Point mutations in a minibinder against a bacterial head-tail adaptor protein

The starting design was a helical minibinder of 86 residues, modelled against a bacterial head-tail adaptor protein. All structures and binding effects described here were predicted by computation, and none was measured.

Target sequence: MSNDPFGEVIFSYTRKQAIADGVLVDLSQFEVTRTEWRHHVACTDTVWGIIESAVQGHGKDYEGVLHDIFTMSRLAISASNTNTTHFKTIIGRKIYDLKMHCGPGDDATPVLTLMLPHED

Starting binder sequence: NSEYVAYTPAVNRRIRALFRAGDTGAAVALIQRVLAENDLSHQEIGRLQGIIRRLVPPERRKEPRVRALLRRLYFRGMRAAEREAR

Predicted structure:
């Protein structure tokens, strides 16, 4: 009955593991994130690369870059009624299309993931 | 003839064998093809994630192809779980 023809124990790849592997970056490590959002927030490693480039290449700080992104995301979310919201924001000196997805975390409570539009 | 690659126990064993042989590129390519050609369940995605976790050491997960695959598997797993919860 419990013979698995694949010969594997099923393993769930969690958000915690994705952060540990660097697939996601935990943005709630920053006070601005914890102040502006009630739920855990992460971004993909690709979005993090864009943020890092702005900080190191243009004299920005992380808190300021994140605040600007979150402002545009919150404006778009307030005008939307879906669990996935697209918005534009300036990061460094470029305009990026981003999206924020709200879904269940590892404990089923809502979590937010900031990503590029086609990353899913 | 057919270009379709079904996700079967035989394909799963081949994926494992490729990783164990150190042919990470071929293993990743095969998983990406399976993902492109199949609408996998949350459980099936979990099996693939487990293979990578067990057979690819953390330092090798930083390779662009492996990291991109893990990102894709994470979101595909999340979407599959959302569908199945309905």

Binder helices 1 and 3 lay along the target's N-terminal loop, from Asp4 to Tyr13. Helix 4 ran from target Tyr13 and Val23 onto the strands carrying Leu24, Thr44, His101, Thr113 and Met115. Binder arginines formed salt bridges with acidic target residues in both regions. Each variant was made from, and compared with, the best design so far, called the template.

(1) Binder Arg67 in helix 4, which lay against target Asp45 in a salt bridge, was mutated to Ala. The variant outperformed the starting design in silico by a wide margin and became the template. Ala67 only grazed target Val23 and Asp45, and some contacts elsewhere lapsed. However, binder Gly46 gained a backbone-to-backbone hydrogen bond with target Phe11, while binder Gln49 and Lys62 reached target Ser12 and Gly22, respectively. Removing the long side chain may have let the binder settle more favorably, outweighing the lost salt bridge.

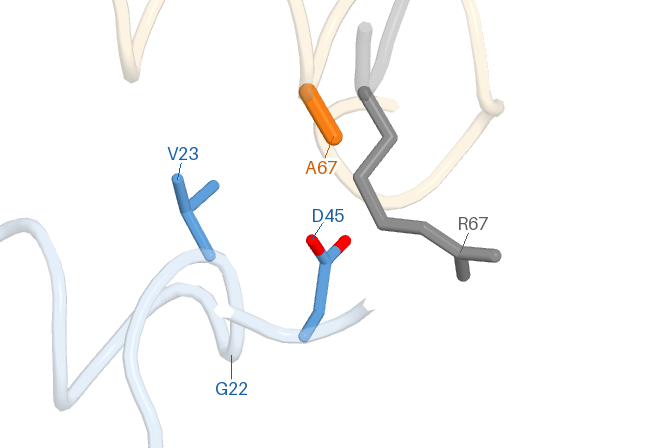
Arg67 to Ala, with the old side chain in gray, the new one in orange, and target Gly22, Val23 and Asp45 in blue. In every panel, a dashed line is a polar contact in that particular model; only those that persist from model to model count as bonds in the text.

(2) In helix 1, binder Pro9 rested on target Pro5 and Phe6. Mutating Pro9 to Phe was predicted to be very harmful, and the template was kept. Phe9 touched the same residues, but binder Gly46 lost its hydrogen bond and binder Gln43 left target Ile10. The larger residue, lacking proline's backbone constraint, probably altered how the target loop lay along the binder.

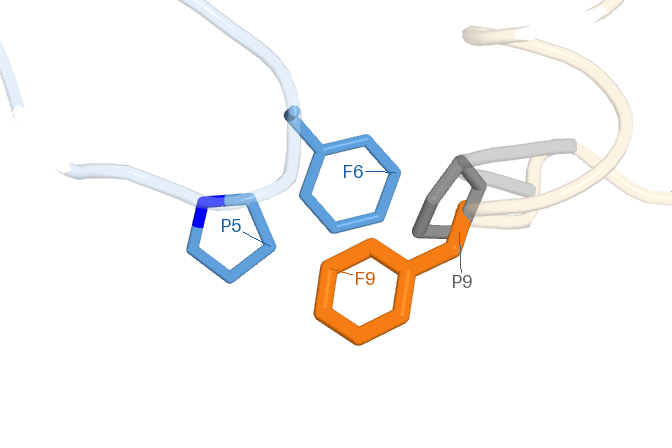
Pro9 to Phe, beside target Pro5 and Phe6.

(3) Binder Tyr74 to Arg replaced a helix 4 residue that contacted target Thr14, Arg15 and Leu24 and hydrogen-bonded to Arg15. This variant severely underperformed in silico and was set aside. It could not be placed reliably on the target, so its contacts were unknown. Losing the ring and bringing a positive charge near target Arg15 were both plausible causes.

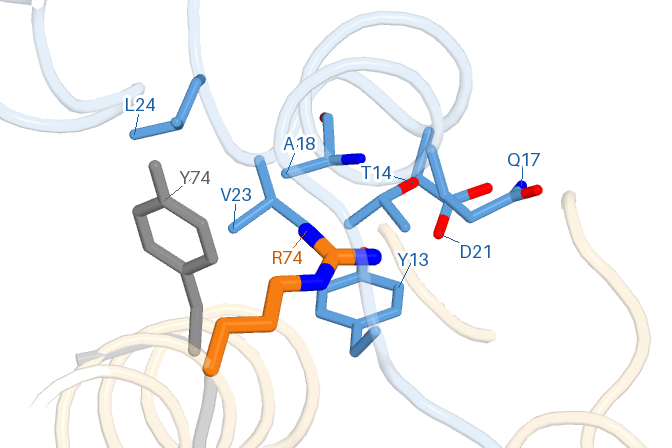
Tyr74 to Arg, overlaid on the template's pose, with target residues including Tyr13, Thr14 and Leu24.

(4) The same binder tyrosine, with its hydrogen bond to target Arg15, was mutated to Gln. The predicted harm was large, and Tyr74 stayed. Gln74 only brushed the surrounding target residues, binder Phe75 lost target Thr113, and the hydrogen bond from binder Gly46 disappeared. That a neutral replacement also fared poorly suggested that the site depended on the bulk and flat face of the aromatic ring.

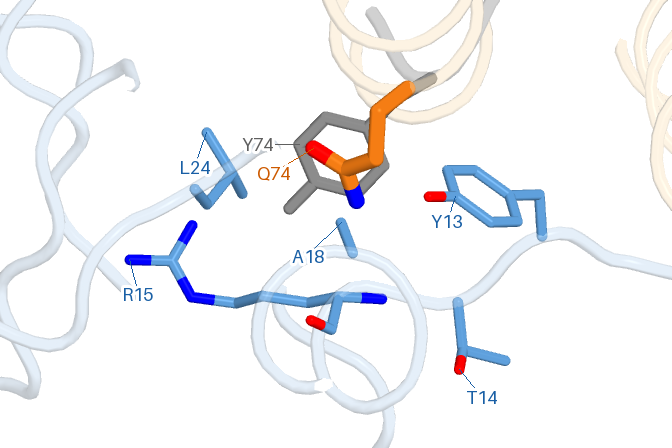
Tyr74 to Gln, among target Tyr13, Thr14, Arg15, Ala18 and Leu24.

(5) Binder Phe75, seated in helix 4 against target Thr113, Met115 and Asp120, was mutated to Arg. In silico the variant greatly underperformed the template, which was retained. No dependable binding arrangement emerged. Although target Asp120 offered a possible charge partner, arginine was probably a poor cover for the nonpolar parts of Thr113 and Met115.

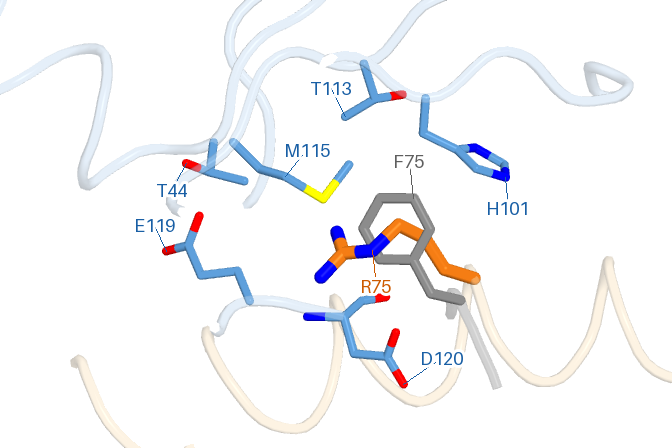
Phe75 to Arg, with target residues including His101, Thr113, Met115 and Asp120.

(6) Binder Leu70 to Tyr changed a helix 4 side chain nestled against target Tyr13 and Val23. The mutation was predicted to be strongly harmful and was not kept. The binder's position became uncertain, leaving no contacts to interpret. This hydrophobic patch may have lacked room for a longer, rigid side chain with a polar tip.

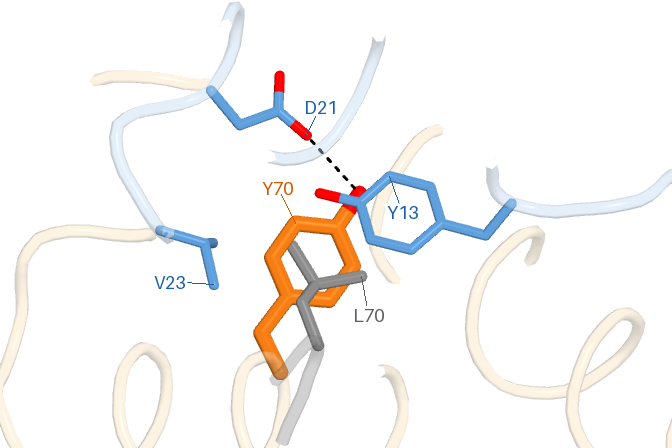
Leu70 to Tyr, near target Tyr13, Asp21 and Val23.

(7) In helix 3, binder Ile51 leaned on target Glu8 and was mutated to Glu. The variant underperformed heavily in silico and was dropped. Glu51 made only glancing contact with target Phe6, and binder Gly46 and Gln49 lost their interactions with target Phe11. Repulsion from target Glu8 likely disturbed the fit between the loop and helix 3.

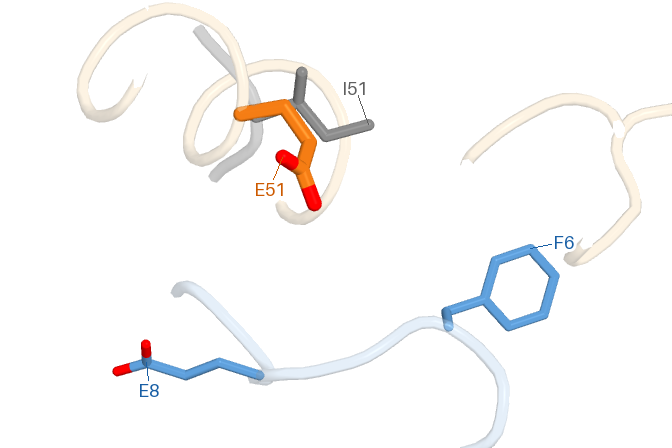
Ile51 to Glu, with target Phe6 and Glu8.

(8) Binder Lys62, in the loop before helix 4, touched target Asp21 and Gly22 and was mutated to Arg. This was predicted to be helpful, and the variant, carrying both Arg62 and Ala67, became the template. Arg62 kept the same partners, while the distant binder Asn12 gained a hydrogen bond to target Glu8. Arginine's broader charged group may have suited this acidic edge, although no new salt bridge appeared and the local contacts did not explain the gain.

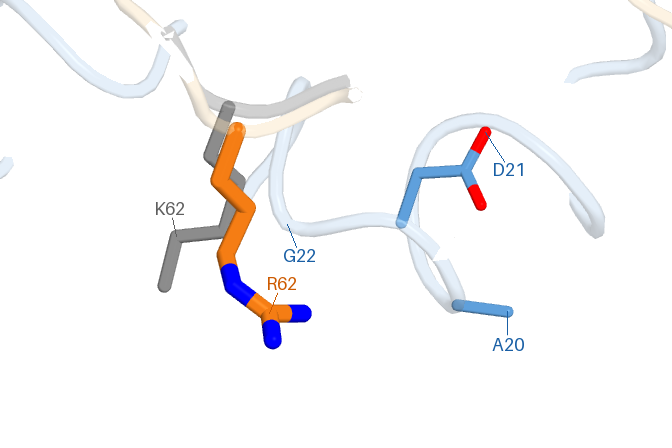
Lys62 to Arg, beside target Ala20, Asp21 and Gly22.

(9) Binder Pro58 to Asn altered a loop residue that only skimmed target Asp21. The variant underperformed the new template in silico, so proline was retained. Asn58 had no persistent contact with the target. Proline may have served to stiffen the loop presenting binder Arg61 and Arg62.

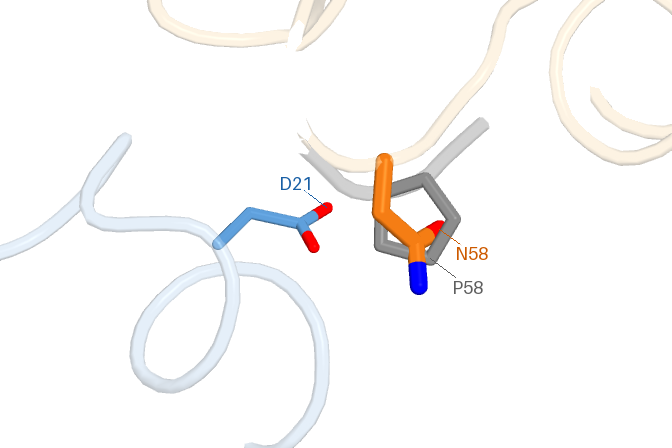
Pro58 to Asn, with target Asp21.

(10) Binder His42 in helix 3, which had no regular partner on the target, was mutated to Leu. The mutation was predicted to be harmful and was not carried forward. Leu42 likewise made no lasting contact, and the interface offered no explanation for the result.

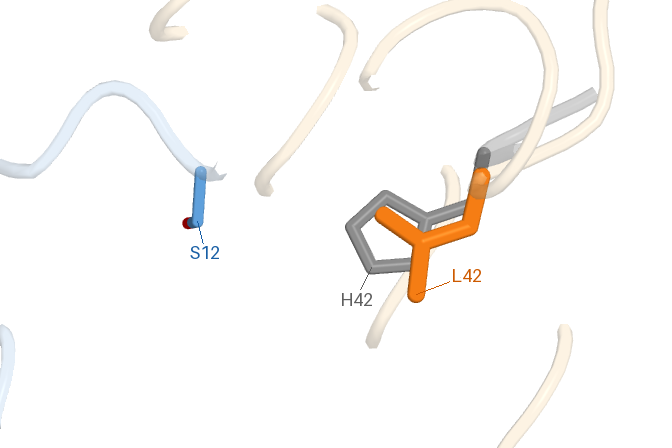
His42 to Leu, near target Ser12.

(11) Binder Gly77 to Ser added a small polar side chain at a helix 4 position that did not consistently touch the target. This variant underperformed in silico, leaving the template unchanged. Ser77 found no steady partner either, but binder Arg79 lost its salt bridge to target Asp120, and binder Gln49 left target Ser12. The effect was probably indirect, perhaps a small shift in how helix 4 sat within the binder.

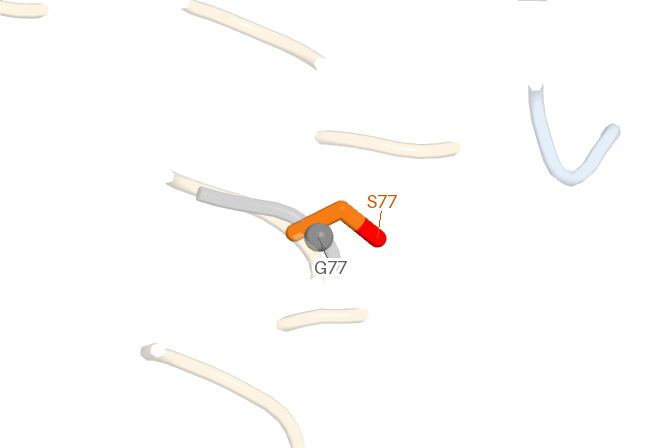
Gly77 to Ser, with no target residue near enough to be drawn.

(12) In helix 3, binder Gly50 lay in faint contact with target Val9 and Phe11. Gly50 to Ala was predicted to be harmful, and glycine stayed. Ala50 grazed only Phe11, and the hydrogen bond between binder Asn12 and target Glu8 was lost. Even a methyl group may have hindered the close approach of the target loop.

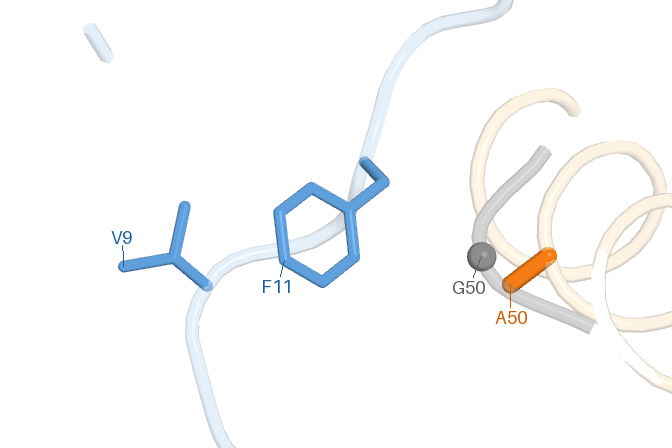
Gly50 to Ala, with target Val9 and Phe11.

(13) Binder Gln49 to Asn shortened a helix 3 side chain that lay along target Phe11, Ser12 and Tyr13 and hydrogen-bonded to the Tyr13 backbone. The mutation was predicted to be harmless but offered no clear advantage, so the template stood. Asn49 still touched Phe11 and Tyr13, and bonded to the Phe11 backbone instead. One backbone hydrogen bond apparently substituted for the other.

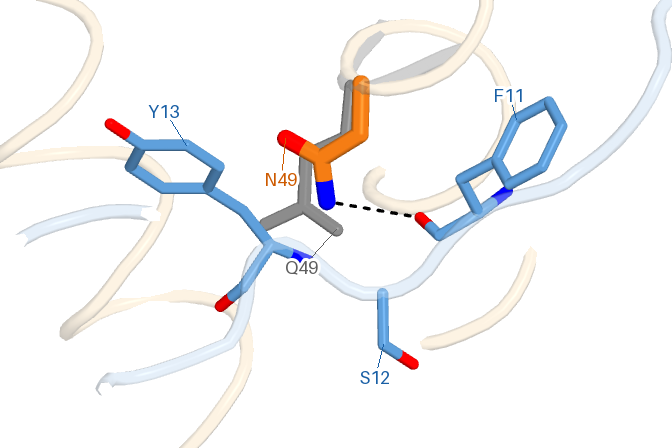
Gln49 to Asn, alongside target Phe11, Ser12 and Tyr13.

(14) Near the end of helix 4, binder Glu82 rested against target Pro104 and was mutated to Gln. The variant roughly matched the template in silico and was not adopted. Gln82 preserved the contact, suggesting that it did not depend on a negative charge.

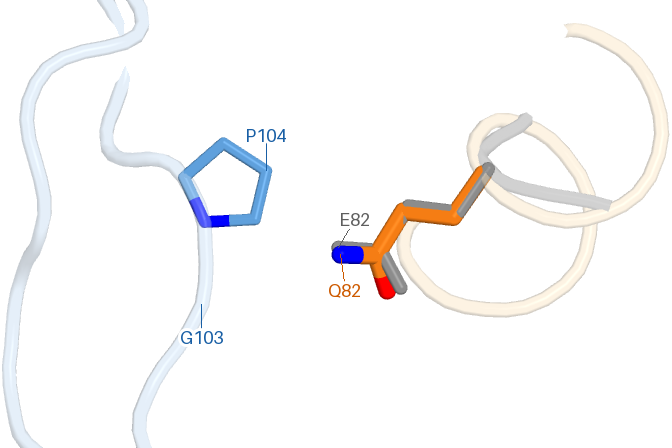
Glu82 to Gln, near target Gly103 and Pro104.

(15) Binder Met78 in helix 4, which covered target Gly103 and Pro104, was mutated to Trp. The variant underperformed by a large margin in silico and was discarded. Trp78 touched the same residues, but binder Glu82 lost its contact with Pro104. The bulky indole may have propped the helix end away from a strand that flexible methionine could fit closely.

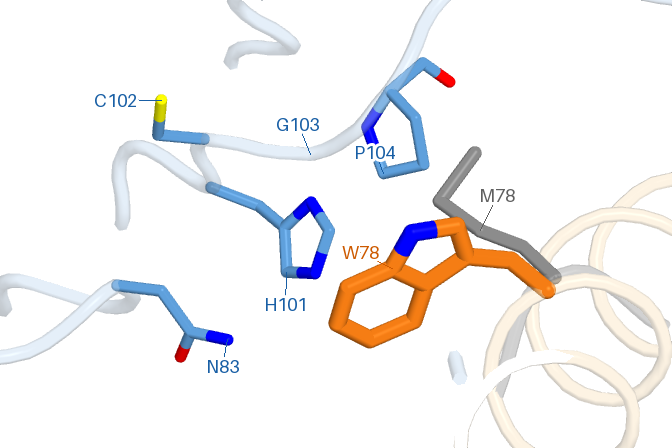
Met78 to Trp, with target Asn83 and the stretch from His101 to Pro104.

(16) Binder Pro9, the helix 1 partner of target Pro5 and Phe6, was mutated to Leu. This was predicted to be highly harmful, and the template was kept. Leu9 made no sustained target contact, binder Tyr7 and Asn12 both lost target Phe6, and Asn12 no longer bonded to target Glu8. Together with the Phe variant, this suggested that hydrophobicity could not replace proline's compact, rigid shape.

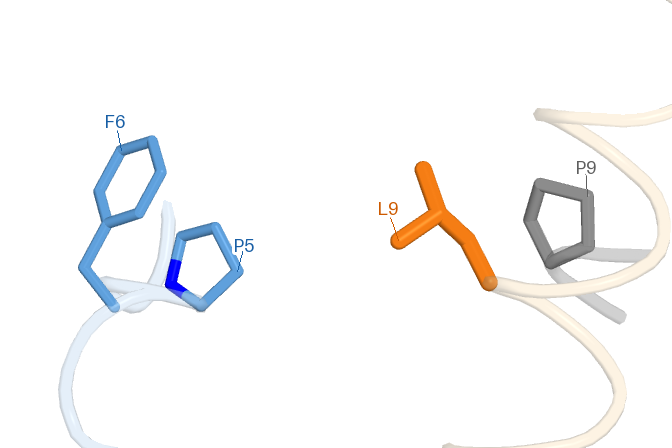
Pro9 to Leu, beside target Pro5 and Phe6.

The best design overall was variant 8, which combined Arg67 to Ala with Lys62 to Arg. It far outperformed the starting design in silico, and its interface was predicted with confidence.

Final binder sequence: NSEYVAYTPAVNRRIRALFRAGDTGAAVALIQRVLAENDLSHQEIGRLQGIIRRLVPPERRREPRVAALLRRLYFRGMRAAEREAR

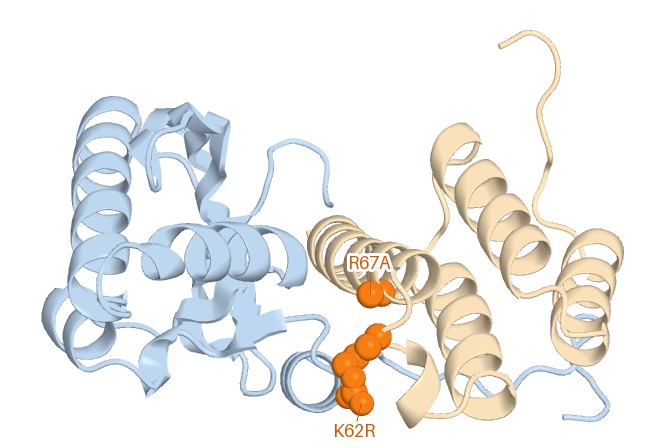
The final complex, with the target in pale blue, the binder in pale orange, and the side chains of binder Arg62 and Ala67 as orange spheres.

For this target, the predictions favored a closely fitted, largely hydrophobic face on binder helix 4. It placed Leu70 on target Tyr13 and Val23, aromatic Tyr74 by target Arg15 and Leu24, aromatic Phe75 over target Thr113 and Met115, and flexible Met78 on target Gly103 and Pro104. Along the target's N-terminal loop, they favored a binder with rigid Pro9, minimal Gly50 and nonpolar Ile51, with Gly46 close enough to hydrogen-bond to the target Phe11 backbone. Either amide served at binder position 49, and either Glu or Gln at 82.

Binder arginines at 16, 47, 54, 61, 71 and 79 paired with the target's acidic residues in the model, although none was tested by mutation. Arg was preferred to Lys at binder position 62, but small Ala was much preferred to a salt-bridging Arg at 67. The predictions argued against enlarging binder residues 9, 50, 70 or 78, exchanging the rings at 74 and 75 for flexible polar side chains, and placing an acid opposite target Glu8. They also favored keeping binder His42, Pro58 and Gly77, even though these made little or no contact with the target.